# Shaping a nanobody against cytochrome c6

Our starting design is a nanobody of 121 residues that meets its target with all three CDR loops and part of its framework. The target is cytochrome c6, a photosynthetic electron carrier, from Chlorolobion braunii.

Target sequence: EADLALGKAVFDGNCAACHAGGGNNVIPDHTLQKAAIEQFLDGGFNIEAIVYQIENGKGAMPAWDGRLDEDEIAGVAAYVYDQAAGNKW

Starting nanobody: EVQLVESGGGVVQPGGSLRLSCAASGFGFDIPTMYWYRQAAGIERELIASIDDNGDIDYVDSVKGRFTISRDNSENTMYLQMNSLRAEDTGLYYCAALVRDRSTGIMGFYWGQGTLVTVSS

Every structure and binding effect here is computed, not observed. Numbering runs sequentially along each chain, with no antibody scheme, and every change is to the binder.

The binder's CDR3, including Leu98, Arg100, Met107 and Phe109, lies against the target's helical residues Gly13, Asn14, Ala17 and Cys18 and the neighboring loops. Its Tyr35 in CDR1 and Ser50 in CDR2 meet target Ala60, while framework residues Tyr37 and Leu47 meet target Val26 and Ile27. This design is our first baseline, the best so far against which each mutant is compared.

## 1. Position 109

Binder Phe109 rests against target Ala17, Cys18 and Val26. Does changing phenylalanine 109 to methionine strengthen binding?

Result: No, predicted binding gets weaker. The mutant cannot be placed reliably on the target, so we can only suspect that a flexible chain fits this patch less well.

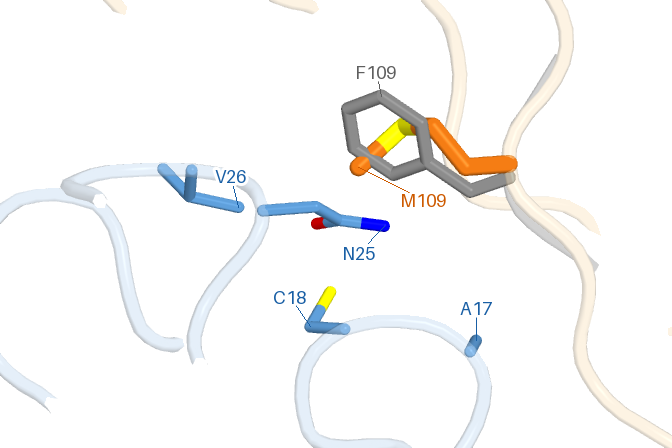
Phenylalanine 109 to methionine, with the old side chain gray, the new one orange, and target Ala17, Cys18 and Val26 blue. The close-ups each come from a single predicted structure, whose polar contacts are dashed; a bond that most other predictions lack is treated as absent in the text.

## 2. Positions 50, 106 and 107

Binder Ser50 touches target Ala60, and Ile106 touches target Gly13. Binder Met107 lies against target Asn14 and Trp64 and forms a backbone hydrogen bond with Gly13. Should we prioritize serine 50 to valine, isoleucine 106 to tyrosine and methionine 107 to histidine together?

Result: No, predicted binding falls sharply. No dependable arrangement emerges, and we cannot divide the blame among the changes.

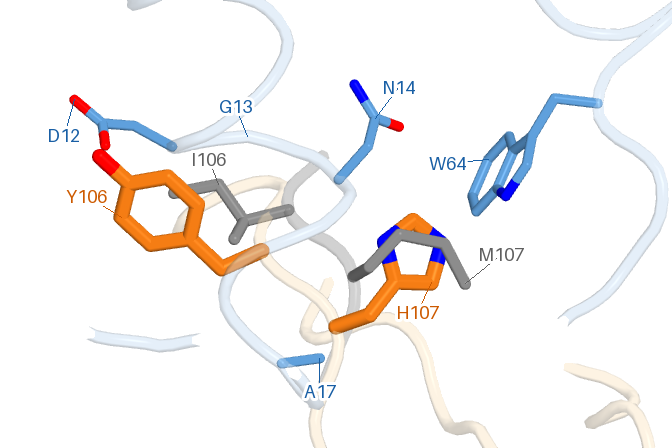
Methionine 107 to histidine and isoleucine 106 to tyrosine, near target Gly13, Asn14 and Trp64.

## 3. Position 107

Consider binder Met107 alone, beside target Asn14 and Trp64. Is methionine 107 to phenylalanine predicted to give the better binder?

Result: No, it is predicted to be far worse. Its placement is uncertain, but hydrophobicity alone seems insufficient here: a rigid ring may not fit where methionine bends.

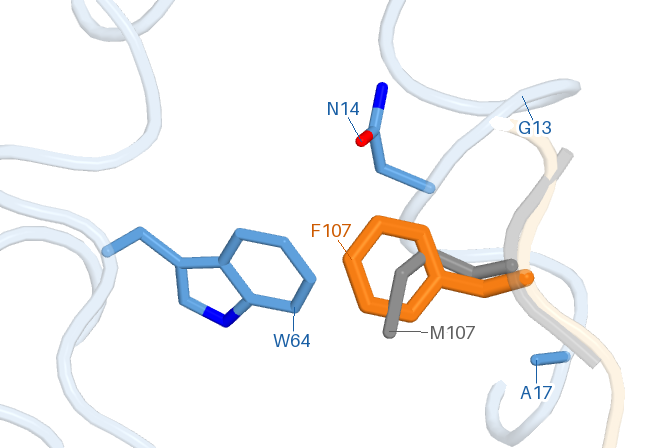
Methionine 107 to phenylalanine, near target Gly13, Asn14 and Trp64.

## 4. Positions 58, 102 and 108

Binder Asp58 touches target Gly59, Arg102 has no lasting contact, and Gly108 grazes target Ala17. Does combining aspartate 58 to tyrosine, arginine 102 to glycine and glycine 108 to glutamine sacrifice binding strength?

Result: No, predicted strength is roughly preserved, and the baseline stays. Tyr58 spreads over target Ile27, Gly59 and Ala60, while the other two positions remain peripheral. Losses may offset this gain: binder Tyr35's packing with target Ala60, Tyr37's hydrogen bond to target Val26, and Asp53's salt bridge to target Arg67.

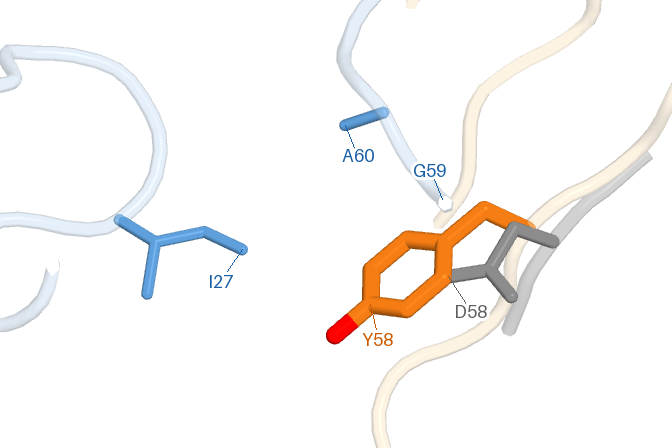
Aspartate 58 to tyrosine, near target Ile27, Gly59 and Ala60.

## 5. Position 109

Return to binder Phe109, over target Ala17, Cys18 and Val26. Does phenylalanine 109 to isoleucine strengthen binding?

Result: No, predicted binding stays about the same, so we keep phenylalanine. Ile109 only brushes target Ala17, Asn25 and Val26, and binder Leu98 loses target Cys18. A ring seems optional, though these contacts do not explain why isoleucine fares better than methionine.

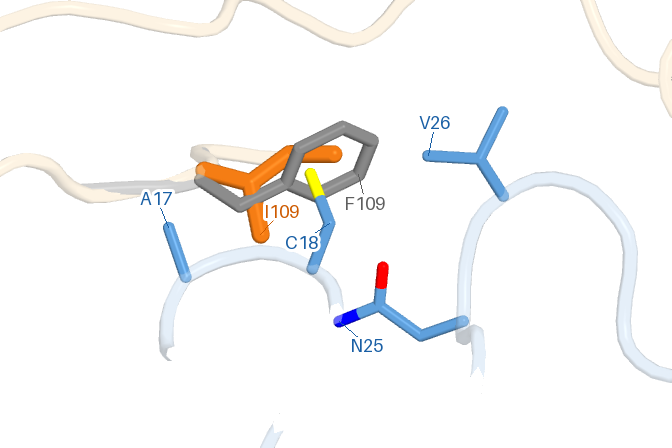
Phenylalanine 109 to isoleucine, near target Ala17, Cys18, Asn25 and Val26.

## 6. Position 53

In CDR2, Asp53 forms a salt bridge with target Arg67. Should we prioritize aspartate 53 to glutamine?

Result: Yes, predicted binding rises, and this mutant becomes the baseline. Gln53 lies against target Arg67 and hydrogen bonds to the backbone of Ala63. Its longer side chain carries a hydrogen bond donor that aspartate lacks, which may repay the lost charge pair.

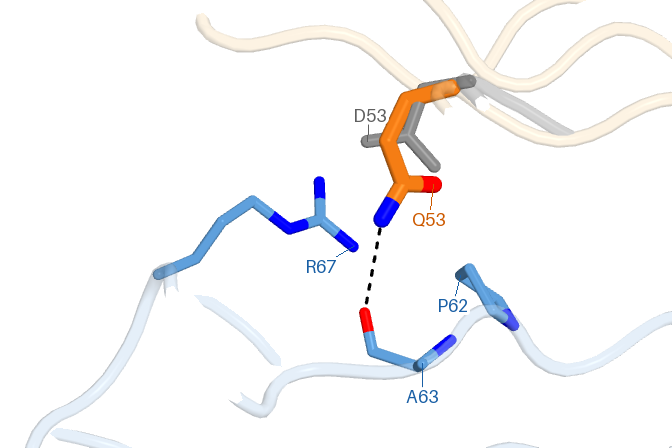
Aspartate 53 to glutamine, near target Ala63 and Arg67.

## 7. Position 98

Binder Leu98 sits against target Cys18 and Pro62. Is leucine 98 to phenylalanine predicted to bind better?

Result: No, it is predicted to be worse. The ring adds target Ala17 and Trp64 to its contacts, and binder Tyr37 gains packing with target Val26, but Gln53 slips off target Arg67. The extra bulk may shift the interface unfavorably.

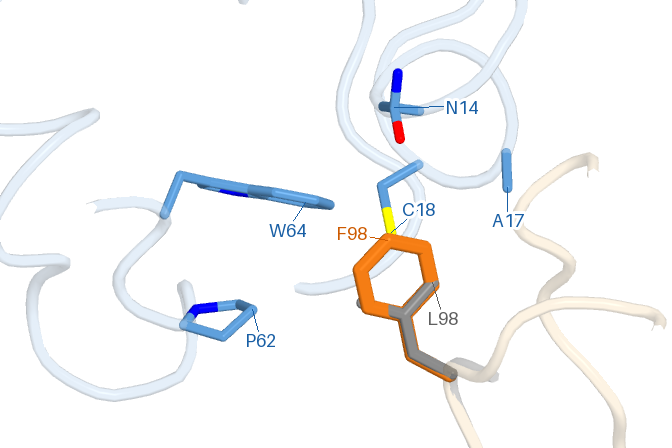
Leucine 98 to phenylalanine, near target Ala17, Cys18, Pro62 and Trp64.

## 8. Positions 52, 53 and 106

Binder Asp52 touches target Pro62, Gln53 engages target Ala63 and Arg67, and Ile106 meets target Gly13. Do aspartate 52 to leucine, glutamine 53 to aspartate and isoleucine 106 to glutamine together sacrifice strength?

Result: No, predicted strength improves, and all three enter the baseline. Leu52 settles against target Ala60, Asp53 restores the salt bridge, and Gln106 still meets target Gly13. Leucine plausibly suits alanine's nonpolar surface, but this mutant alone cannot assign credit.

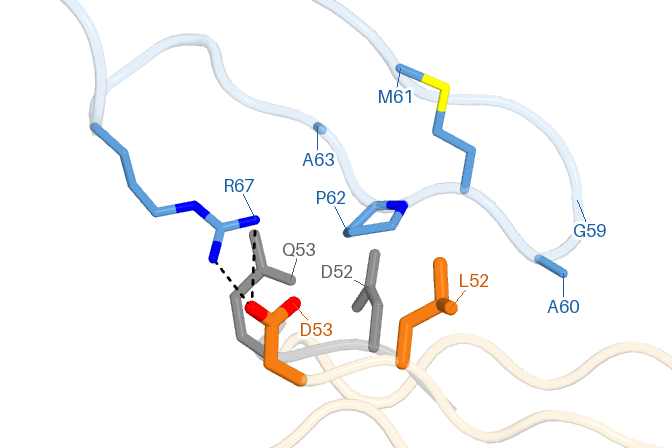
Glutamine 53 to aspartate and aspartate 52 to leucine, near target Ala60, Pro62 and Arg67.

## 9. Position 100

Binder Arg100 hydrogen bonds to target Asn14. Does arginine 100 to proline strengthen binding?

Result: No, modelled binding weakens. Pro100 makes only glancing contact with target Arg67. The missing hydrogen bond may be responsible, as may proline's constraint on the CDR3 backbone.

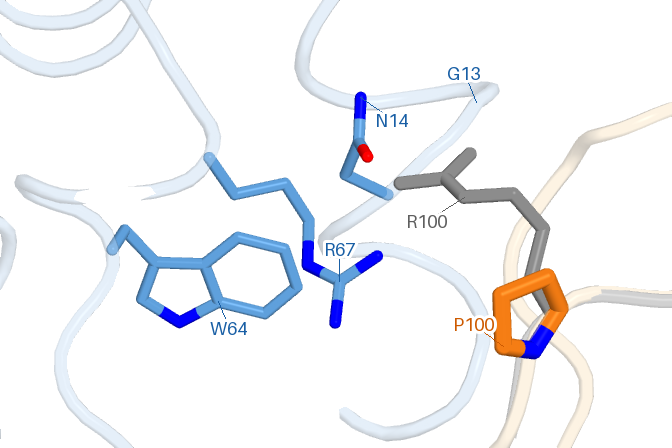
Arginine 100 to proline, near target Asn14 and Arg67.

## 10. Positions 98, 106 and 107

Binder Leu98 covers target Cys18 and Pro62, Gln106 meets target Gly13, and Met107 engages target Gly13, Asn14 and Trp64. Should we prioritize leucine 98 to tryptophan, glutamine 106 to threonine and methionine 107 to glutamine together?

Result: No, expected binding drops steeply. There is no trustworthy model of the complex. Crowding at 98 and the loss of methionine are both plausible causes, but neither is isolated.

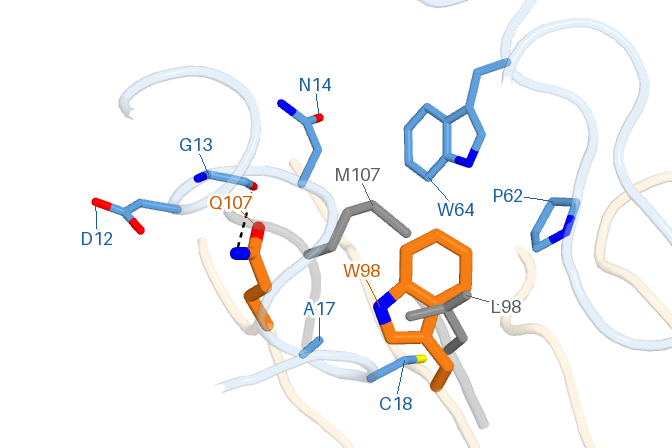
Leucine 98 to tryptophan and methionine 107 to glutamine, near target Asn14, Cys18, Pro62 and Trp64.

## 11. Positions 32, 52 and 100

Pro32 in CDR1 has no stable contact, Leu52 touches target Ala60, and Arg100 bonds to target Asn14. Is a mutant with proline 32 to isoleucine, leucine 52 to aspartate and arginine 100 to tyrosine predicted to be better?

Result: No, it is predicted to be much worse. Ile32 skims target Arg67, neither Asp52 nor Tyr100 holds a contact, and binder Leu98 loses target Cys18 and Pro62. Both CDR2 and CDR3 appear to loosen.

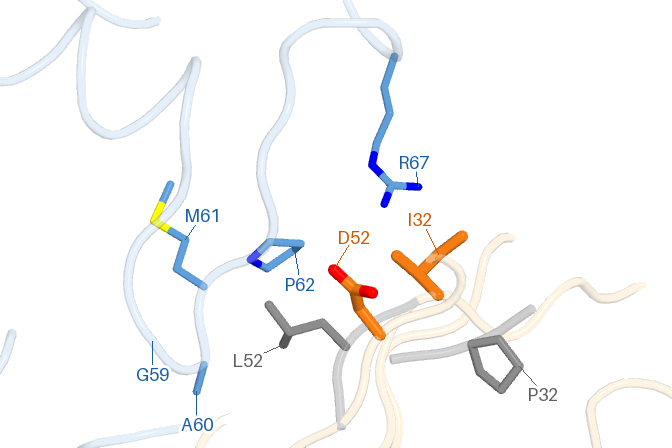
Leucine 52 to aspartate and proline 32 to isoleucine, near target Ala60, Pro62 and Arg67.

## 12. Position 58

In this baseline, binder Asp58 only grazes target Gly59. Does aspartate 58 to tyrosine, on its own, sacrifice strength?

Result: Yes, predicted strength is sacrificed. Tyr58 rests on target Gly59, but binder Ser50 loses target Ala60. As in mutant 4, the ring may gain its contact at its neighbors' expense.

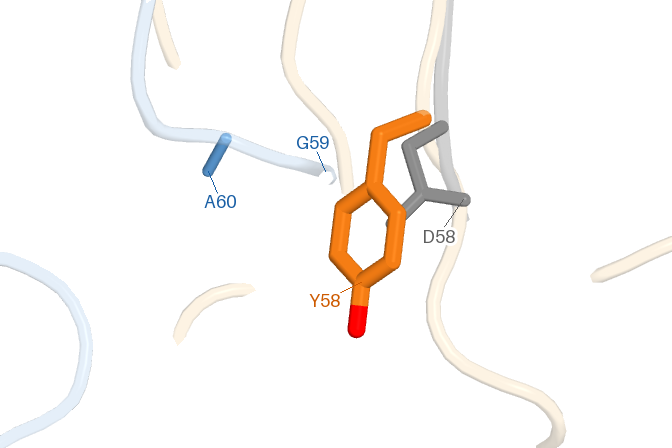
Aspartate 58 to tyrosine, near target Gly59 and Ala60.

## 13. Position 52

Binder Leu52 lies against target Ala60. Does leucine 52 to aspartate alone strengthen binding?

Result: No, computed binding gets far weaker. Asp52 keeps no consistent contact, probably because burying a charge against this nonpolar patch is costly. That points to leucine as a major contributor in mutant 8.

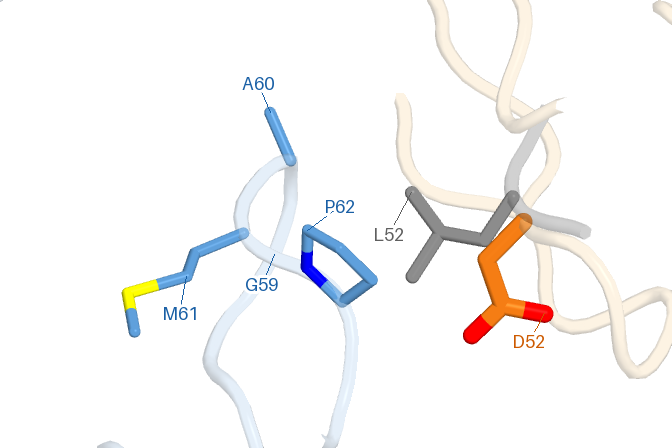
Leucine 52 to aspartate, near target Ala60 and Pro62.

## 14. Position 52

Stay with binder Leu52 and its contact with target Ala60. Should we prioritize leucine 52 to alanine?

Result: No, predicted binding falls, though less than with aspartate. Ala52 also fails to hold the target. The comparison suggests that avoiding the charge helps, and that leucine's reach adds something further.

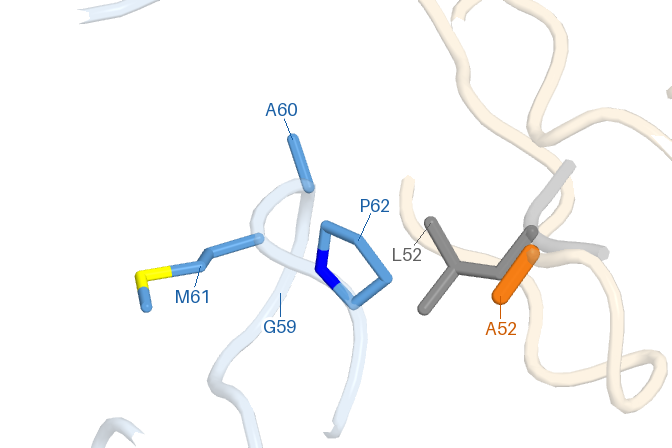
Leucine 52 to alanine, near target Ala60 and Pro62.

## 15. Positions 52, 57 and 106

Binder Leu52 meets target Ala60, Ile57 has no regular partner, and Gln106 meets target Gly13. Are leucine 52 to aspartate, isoleucine 57 to threonine and glutamine 106 to isoleucine together predicted to bind better?

Result: No, the prediction is far worse. Asp52 and Thr57 hold no contact, and Ile106 just brushes target Gly13. Binder Leu98 also loses target Cys18, and Arg100 its bond to target Asn14. Given mutant 13, Asp52 could account for much of the decline.

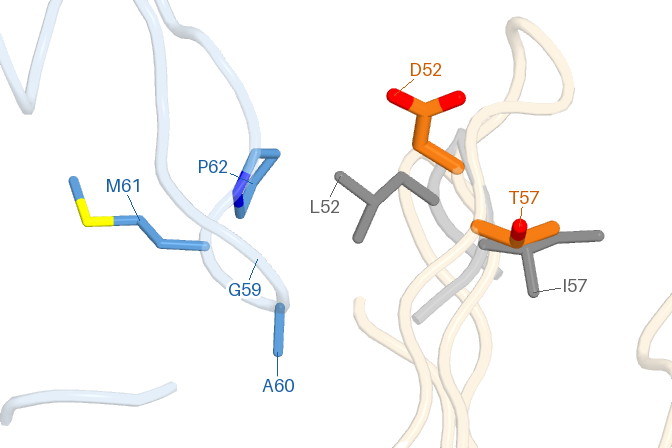
Leucine 52 to aspartate and isoleucine 57 to threonine, near target Gly59, Ala60 and Pro62.

## 16. Positions 100, 106 and 107

Binder Arg100 bonds to target Asn14, Gln106 touches target Gly13, and Met107 engages both, plus target Trp64. Do arginine 100 to threonine, glutamine 106 to histidine and methionine 107 to threonine together sacrifice strength?

Result: Yes, the predicted loss is large. Yet Thr100 hydrogen bonds to target Arg67, His106 retains target Gly13, and Thr107 keeps methionine's partners while adding target Ala17 and a hydrogen bond to Asn14. Binder Leu98 loses target Cys18, but the contacts hardly explain such a fall.

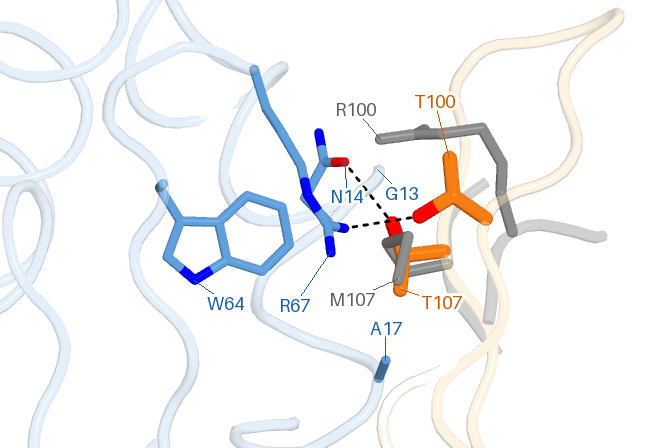
Methionine 107 to threonine and arginine 100 to threonine, near target Asn14, Trp64 and Arg67.

## 17. Position 107

Binder Met107 lays an unbranched chain against target Asn14 and Trp64. Does methionine 107 to lysine strengthen binding?

Result: No, predicted binding is much weaker. The mutant finds no convincing position on the target. Lysine is also long and flexible, so its charge is a likely culprit.

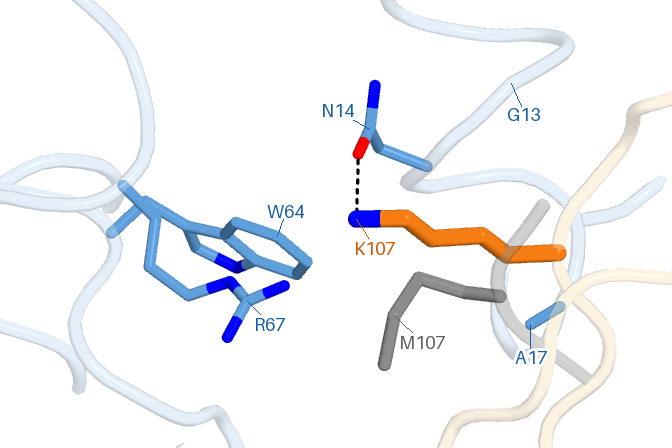
Methionine 107 to lysine, near target Asn14, Trp64 and Arg67.

## 18. Position 106

Binder Gln106 rests on target Gly13. Should we prioritize glutamine 106 to leucine?

Result: There is no particular reason to, as predicted binding is about unchanged, and glutamine stays. Leu106 keeps the contact, while binder Phe109 loses target Ala17. Glycine offers only backbone, which may explain the indifference to polarity.

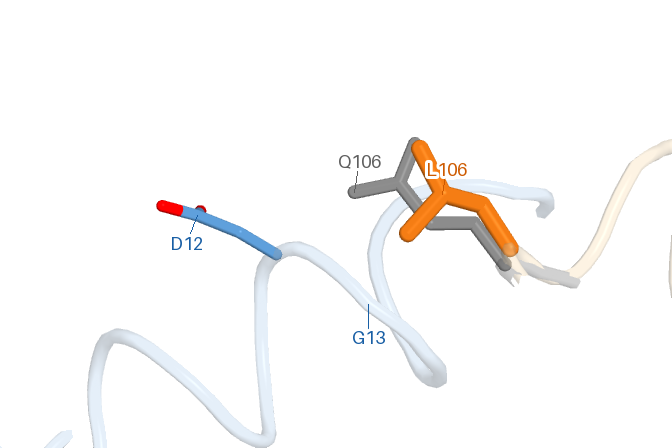
Glutamine 106 to leucine, near target Asp12 and Gly13.

## 19. Position 50

Binder Ser50 touches target Ala60. Is serine 50 to tyrosine predicted to give the better binder?

Result: Yes, it is predicted to be better and becomes the baseline. Tyr50 covers both target Gly59 and Ala60. These small residues probably leave an open surface that suits a flat ring.

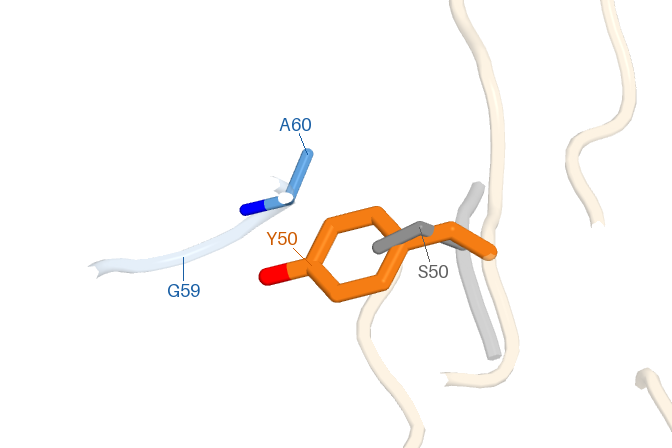
Serine 50 to tyrosine, near target Gly59 and Ala60.

## What this target wants

The best design overall is mutant 19: EVQLVESGGGVVQPGGSLRLSCAASGFGFDIPTMYWYRQAAGIERELIAYILDNGDIDYVDSVKGRFTISRDNSENTMYLQMNSLRAEDTGLYYCAALVRDRSTGQMGFYWGQGTLVTVSS

It carries serine 50 to tyrosine, aspartate 52 to leucine and isoleucine 106 to glutamine. It is predicted to bind far better than the start, with moderate confidence in the modelled interface.

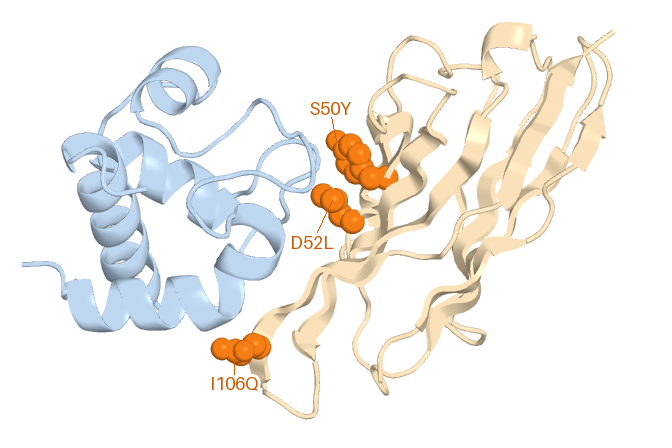
The final complex, with the target pale blue, the binder pale orange, and side chains that differ from the start as orange spheres.

The predictions favor covering the target's Gly59 and Ala60 with sizable uncharged side chains: tyrosine at binder position 50 and leucine at 52, where alanine does worse and aspartate far worse. At 53, aspartate pairs with target Arg67. Glutamine is favored there in the starting design but remains untested alongside Leu52.

In CDR3, the predictions favor keeping Met107 against target Asn14 and Trp64, Leu98 against target Cys18 and Pro62, and Arg100 bonded to target Asn14. Position 109 accepts phenylalanine or isoleucine, and 106 accepts glutamine or leucine. Binder Tyr35, Tyr37 and Leu47 complete the modelled interface, though no mutant probes them.

The predictions disfavor replacing Met107, adding a ring at 98, or using tyrosine alone at 58, proline at 100 or methionine at 109. They do not reward added contacts as such, so weigh each new contact against what the rest of the interface gives up.